Researcher: The target is the anti-sigma factor antagonist from Sphingobacteriales bacterium UPWRP_1, possibly just one domain of it: MEIYQSKMSDGILILSIAGDLDAGSSIEMDRVISEALKNKHYRIFIDCKMLNYISSAGLGVFISHKENVEEKDGSFVFYHMNEKVYNVFELLGLHNIFSIVSNEHDARKLMPYEKN

The starting nanobody, numbered sequentially along its chain, is: QVQLVESGGGLVQAGGSLRLSCAVSGRISSDFLVGWFRQAPGKEREFVATILWSSGGTLYADSVKGRFTISRDTAKNMVFLQMNSLKIEDTALYYCAVIELFPSPSRSEIVAEVYWGQGTQVTVSS

Modeller: Every structure here is a prediction, and every binding outcome is inferred from those structures, with nothing measured.

Researcher: What does D31V do in the binder's CDR1?

Modeller: Computed binding goes down. Asp31 hydrogen-bonds to the target's Tyr53 and Ser56, including the Ser56 backbone, and rests against Ser55. Valine's side chain cannot form such bonds, which probably explains the loss, though the variant has no reliable pose to inspect.

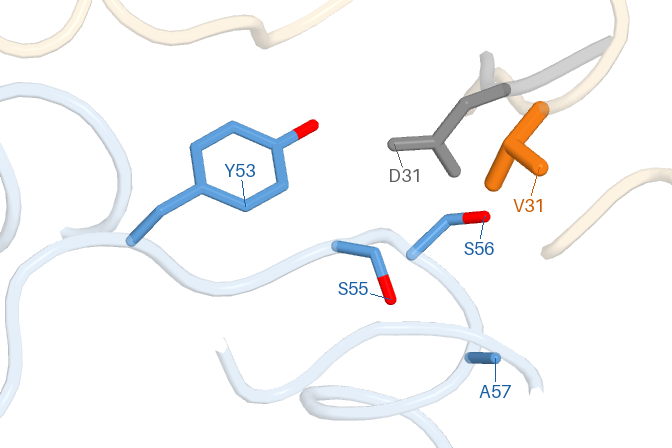
D31V laid onto the earlier design's pose near target Tyr53, Ser55 and Ser56, with the old side chain gray, the new one orange and target residues blue. Each close-up shows one of several predicted models, with close polar atoms joined by dashes; the text counts only contacts that most of the models share.

Researcher: What about L33S in CDR1 together with I99F and E109S in CDR3?

Modeller: The predicted effect is strongly negative, and the binder's placement becomes uncertain. In the starting design, Leu33 and Ile99 both press against the target's Leu92, Leu33 also meets Ser56, and Glu109 only grazes Lys84. Serine may strip away hydrophobic contact, or phenylalanine may crowd the site, but the three swaps cannot be judged separately.

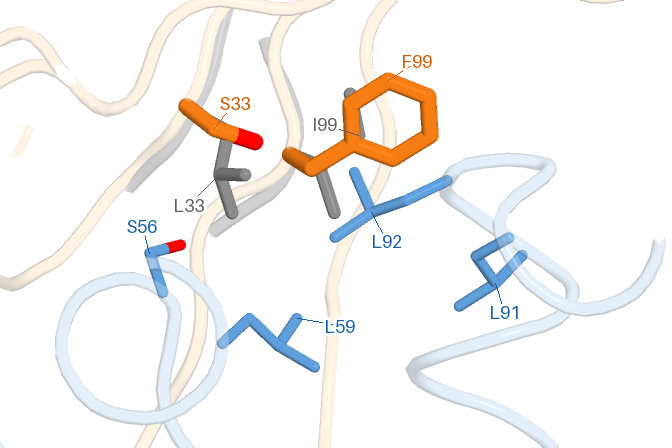
I99F and L33S with target Ser56, Leu59, Leu91 and Leu92.

Researcher: How does A112D in CDR3 fare?

Modeller: It is predicted to be deleterious. Ala112 lies at the edge of the interface, just brushing the target's Leu91. A carboxylate may be poorly suited to that spot, but without a dependable model of the complex this is a guess.

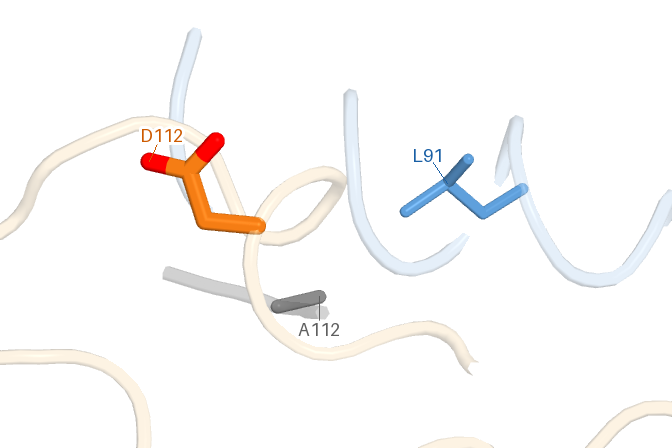
A112D laid onto the earlier design's pose beside target Leu91.

Researcher: And L101M, also in CDR3?

Modeller: That swap is predicted to be neutral. Methionine covers the same target residues as leucine: Ser55, Ser56 and Val88. The binder's Phe47 also reaches target Leu94, and its Val111 reaches Tyr53 and Val88, with no net benefit. A flexible hydrophobic side chain of similar size seems to fill the same role, and Leu101 stays.

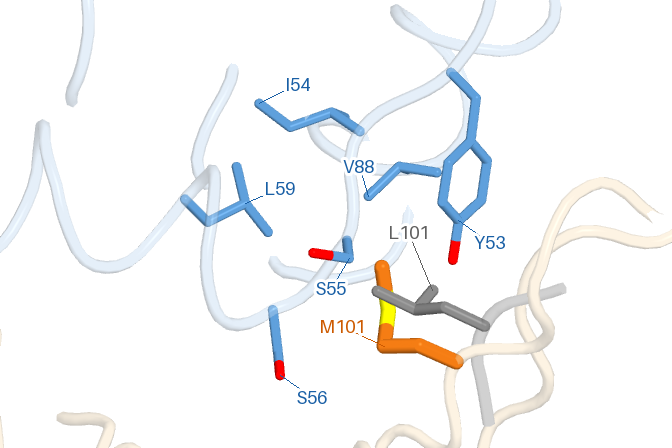
L101M among target Tyr53, Ser55, Ser56 and Val88.

Researcher: What happens with A112L?

Modeller: It is predicted to be harmful. Leucine might look like a natural partner for the target's Leu91, which alanine hardly reaches, yet no convincing pose emerges. The contacts don't say why, but with both aspartate and leucine faring worse, charge alone cannot be the explanation.

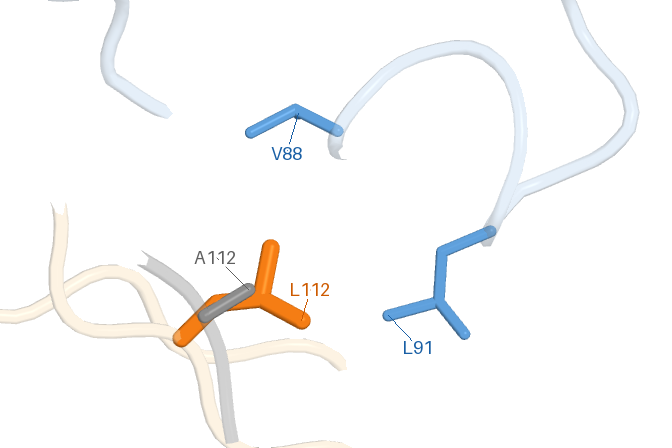
A112L with target Val88 and Leu91.

Researcher: What does G57I do in CDR2?

Modeller: Computed binding goes up. The binder's Gly57 has no lasting contact, whereas isoleucine lies against Gly60 and Ile63 on a target helix. A glycine in a helix leaves room for a partner's side chain, and Ile63 offers a nonpolar surface, so the fit plausibly explains the gain. Ile57 takes over both contacts from the binder's Leu52, while Val111 picks up target Val88. This becomes the best design so far.

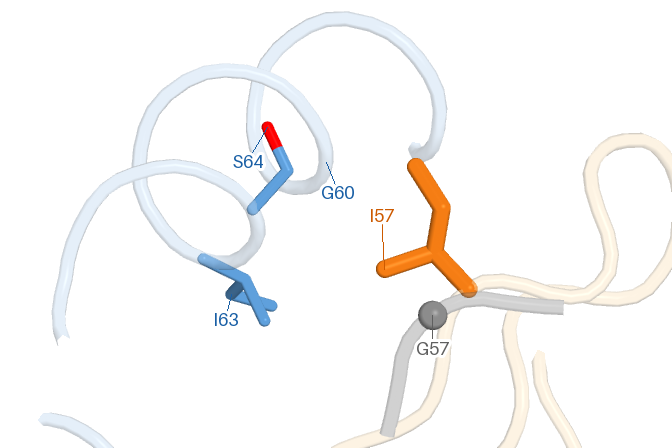
G57I facing target Gly60, Ile63 and Ser64.

Researcher: On that design, what about I110L in CDR3?

Modeller: Computed binding is essentially unchanged. Neither isomer makes a consistent contact with the target in this setting, so moving the side chain's branch point appears to matter little. Ile110 is kept.

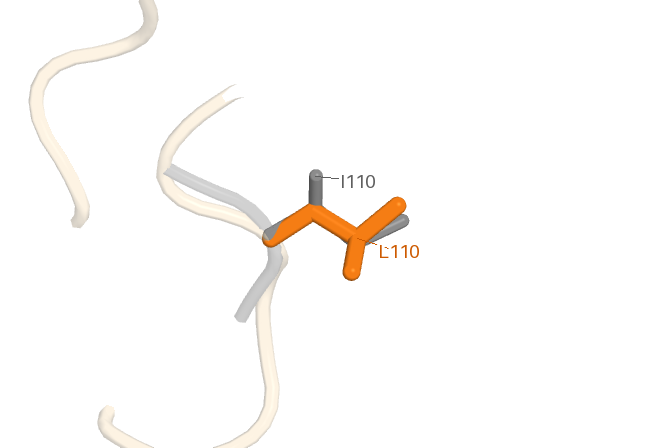
I110L, with no target residue close enough to be drawn.

Researcher: How does A112K compare with the best design so far?

Modeller: The predicted effect is strongly positive. Alanine skims the target's Val88 and Leu91, while lysine holds no steady contact at all. The changes lie elsewhere: the binder's Leu33 gains target Leu59, its framework Phe47 gains Leu92, and its Ile99 gains Leu91. Meanwhile Asp31 loses its hydrogen bond to target Tyr53, Leu52 eases off Ser56, and Ile57 leaves Gly60.

The binder seems to settle more closely onto the target's leucines. The contacts don't explain why lysine would prompt this when aspartate and leucine, tried before G57I, fared poorly. Lys112 is carried forward with Ile57.

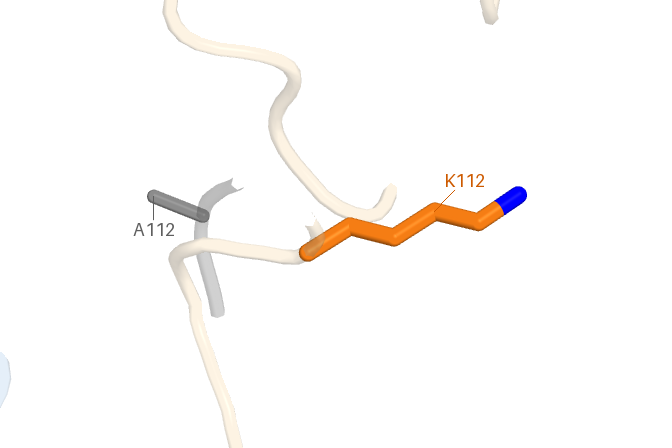
A112K with the old binder laid onto the new pose, and no target residue near enough to be drawn.

Researcher: What comes of combining F32L in CDR1, L52I in CDR2 and P105G in CDR3?

Modeller: Together they are predicted to be harmless, but no better. Residue 32 only grazes the target's Ser56 either way, and Ile52 meets that serine more firmly than leucine does. Gly105 trades proline's packing against target Asp20 and Tyr53 for a backbone hydrogen bond to Asp20. The binder's Ser104 also bonds to Asp22, and Ile57 regains Gly60. Gains and losses may cancel, and none of these swaps is kept.

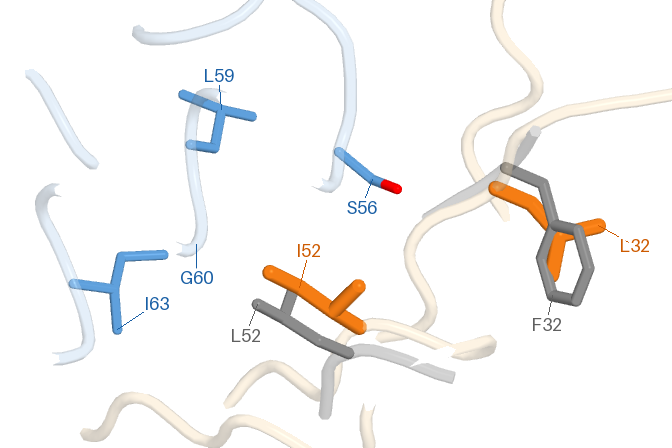
L52I and F32L with target Ser56, Leu59, Gly60 and Ile63.

Researcher: And S104D in CDR3?

Modeller: The predicted effect is negative. Serine and aspartate both make only glancing contact with the target's Tyr53. Although Ile57 recovers target Gly60, the binder's Leu33 loses target Leu59, and Ser108 loses a backbone hydrogen bond to Lys84. This part of CDR3 runs near the target's Asp20 and Asp22, so charge repulsion might shift it, though the contacts don't show that directly.

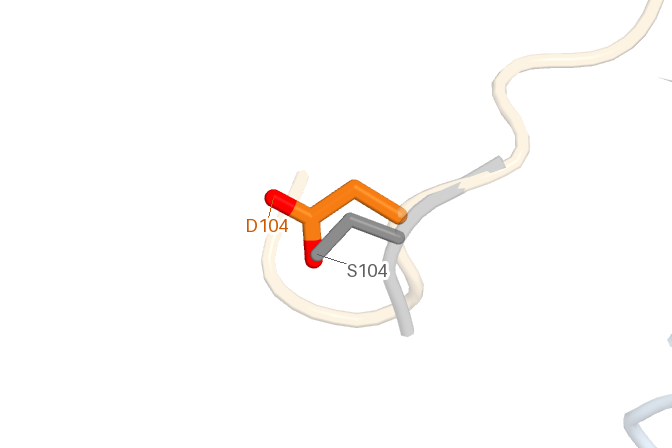
S104D, with no target residue within drawing range.

Researcher: What about L52V in CDR2 with L101V and V111H in CDR3?

Modeller: Computed binding goes down sharply, leaving no trustworthy pose. In the best design so far, Leu52 lightly touches the target's Ser56 and Gly60, Leu101 sits against Ser55, and Val111 against Leu91. The valines shorten two side chains, and histidine brings a polar ring to a hydrophobic contact. Any of these could contribute.

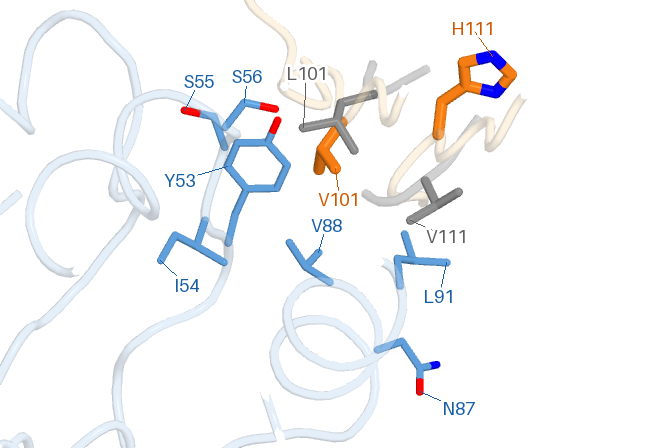
L101V and V111H with target Ser55, Ser56, Val88 and Leu91.

Researcher: What does V111A do alone?

Modeller: It is predicted to be highly deleterious. Valine's contact with the target's Leu91 disappears, and alanine lies against Lys84 instead. The binder's Leu33 loses target Leu59, while Phe102 and Pro105 lose their backbone hydrogen bond and packing, respectively, with Tyr53. New contacts from Leu52, Ile57 and Leu101 don't compensate. Position 111 apparently needs enough hydrophobic bulk to seat CDR3 against this helix.

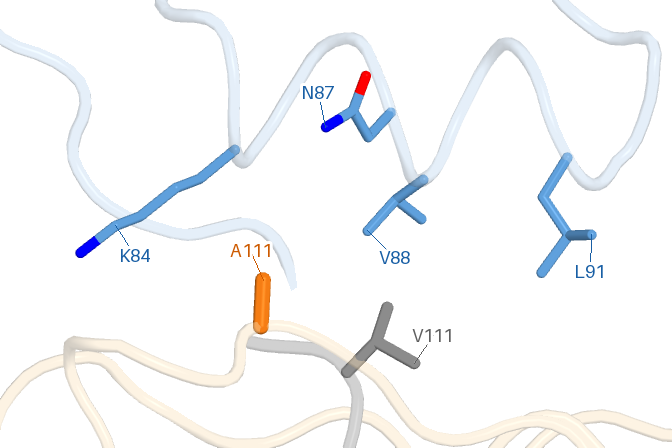
V111A near target Lys84, Asn87, Val88 and Leu91.

Researcher: How about F32N in CDR1, L59K in CDR2 and F102Y in CDR3?

Modeller: The combination is predicted to be very harmful, and the binding geometry is unresolved. Beforehand, Phe32 scarcely reaches the target's Ser56, Phe102 bonds to Tyr53 through its backbone, and the binder's Leu59 nestles against Ile63 and Ile97. L59K is the likeliest cause, since it puts a charge on a nonpolar patch near target Lys66, but no variant tests it alone.

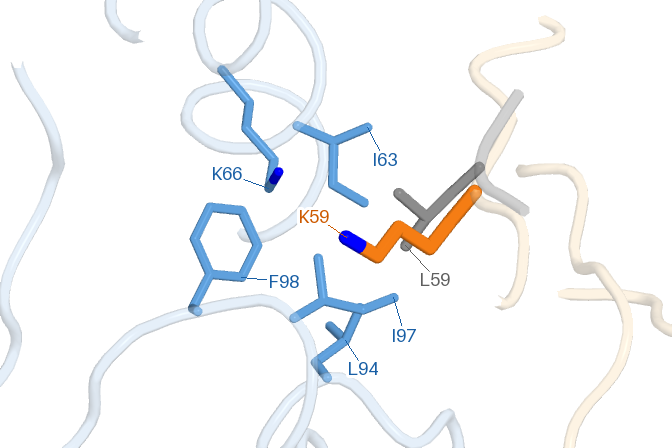
L59K laid onto the earlier design's pose near target Ile63, Lys66, Leu94 and Ile97.

Researcher: What is the effect of E109G in CDR3?

Modeller: It is predicted to be neutral. Glu109 has no persistent contact here, and glycine only brushes the target's Lys84. The neighbouring Ser108 loses its backbone hydrogen bond to that lysine at no evident cost, which suggests that neither this bond nor the glutamate is essential. Glu109 remains.

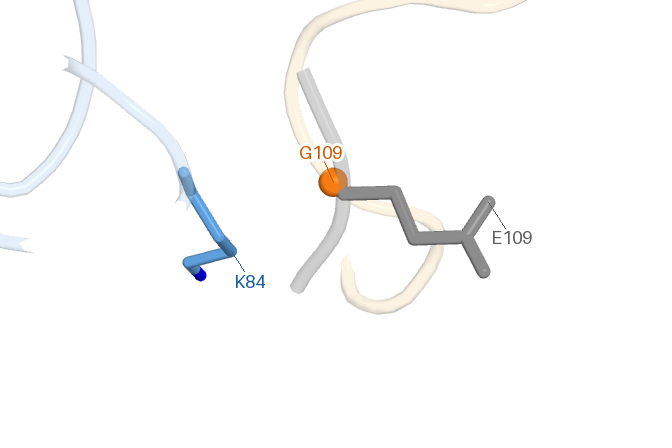
E109G beside target Lys84.

Researcher: And F102Y, P105D and V111I together in CDR3?

Modeller: They are predicted to be beneficial. Tyr102 keeps the backbone hydrogen bond to the target's Tyr53. Asp105 gives up proline's contacts with Asp20 and Tyr53, while the binder's Ser104 moves against Asp20. Ile111 lies on target Asn87 and Val88, where valine lay on Leu91. The binder's Asp31 also packs against Ser56, and Phe47 against Gly93.

A larger hydrophobic residue at 111 would fit the lesson from alanine, but the gain belongs to the trio as a whole. All three join the best design so far.

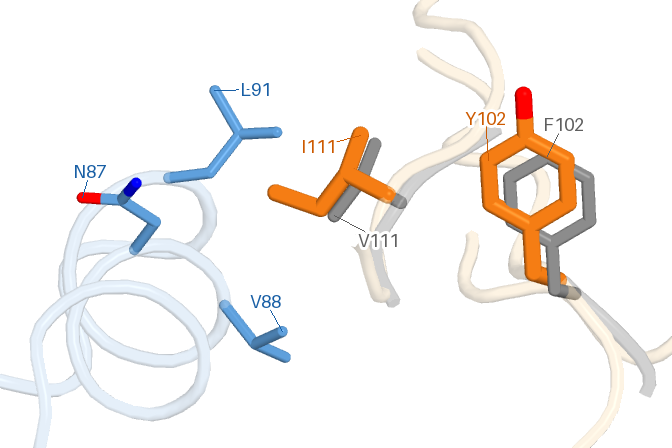
V111I and F102Y with target Asn87, Val88 and Leu91.

Researcher: From there, what does P103K do in CDR3?

Modeller: Computed binding goes down. Proline hardly touches the target's Tyr53, whereas lysine packs against Tyr53 and Asp20 and forms salt bridges with Asp20 and Asp22. However, the binder's Tyr102 loses its backbone hydrogen bond to Tyr53, and Ser104 loses contact with Asp20 and Tyr53. Proline's rigid ring may hold the loop in a shape worth more than the salt bridges, so it stays.

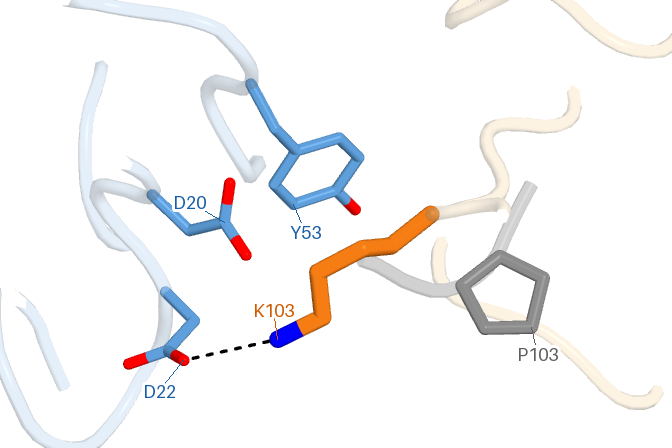
P103K with target Asp20, Asp22 and Tyr53.

Researcher: Which design is best overall?

Modeller: The one carrying G57I, F102Y, P105D, V111I and A112K. Its predicted binding is far better than that of the starting design, and its interface is modelled with confidence: QVQLVESGGGLVQAGGSLRLSCAVSGRISSDFLVGWFRQAPGKEREFVATILWSSGITLYADSVKGRFTISRDTAKNMVFLQMNSLKIEDTALYYCAVIELYPSDSRSEIIKEVYWGQGTQVTVSS

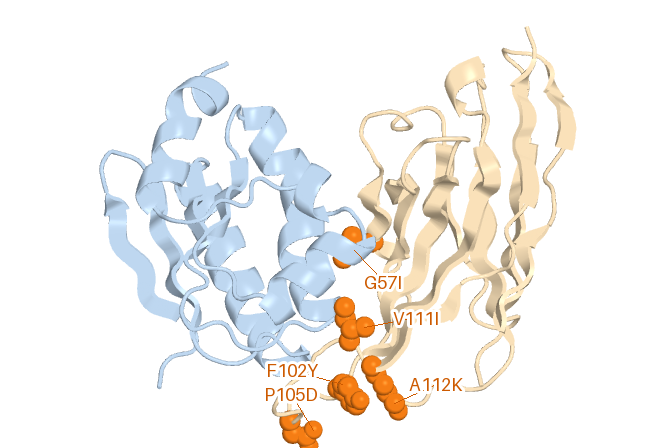
The whole final complex, with the target pale blue, the binder pale orange and side chains that differ from the start as orange spheres.

Researcher: What does this target want from a binder?

Modeller: The predictions favor hydrophobic cover for its helices. Binder Leu33, Phe37, Phe47 and Ile99 gather around target Leu59, Leu91 and Leu92. Binder Ile57 and Leu59 cover the stretch formed by Gly60, Ile63, Leu94 and Ile97. Position 111 does best with a branched hydrophobic side chain, and in the final model Ile110 joins it at target Val88.

Around the target's Tyr53 to Ser56, they favor a hydrogen-bonding aspartate at binder position 31, leucine or methionine at 101, and proline at 103 beside the backbone bond from 102. At 112 they favor lysine, apparently for an indirect reason.

They disfavor valine at 31, aspartate at 104, alanine at 111, and aspartate or leucine at 112. Polar replacements at 33 and 59 look risky too, though they appear only in combinations. Salt bridges to the target's Asp20 and Asp22 are not predicted to pay when they displace the loop's existing contacts.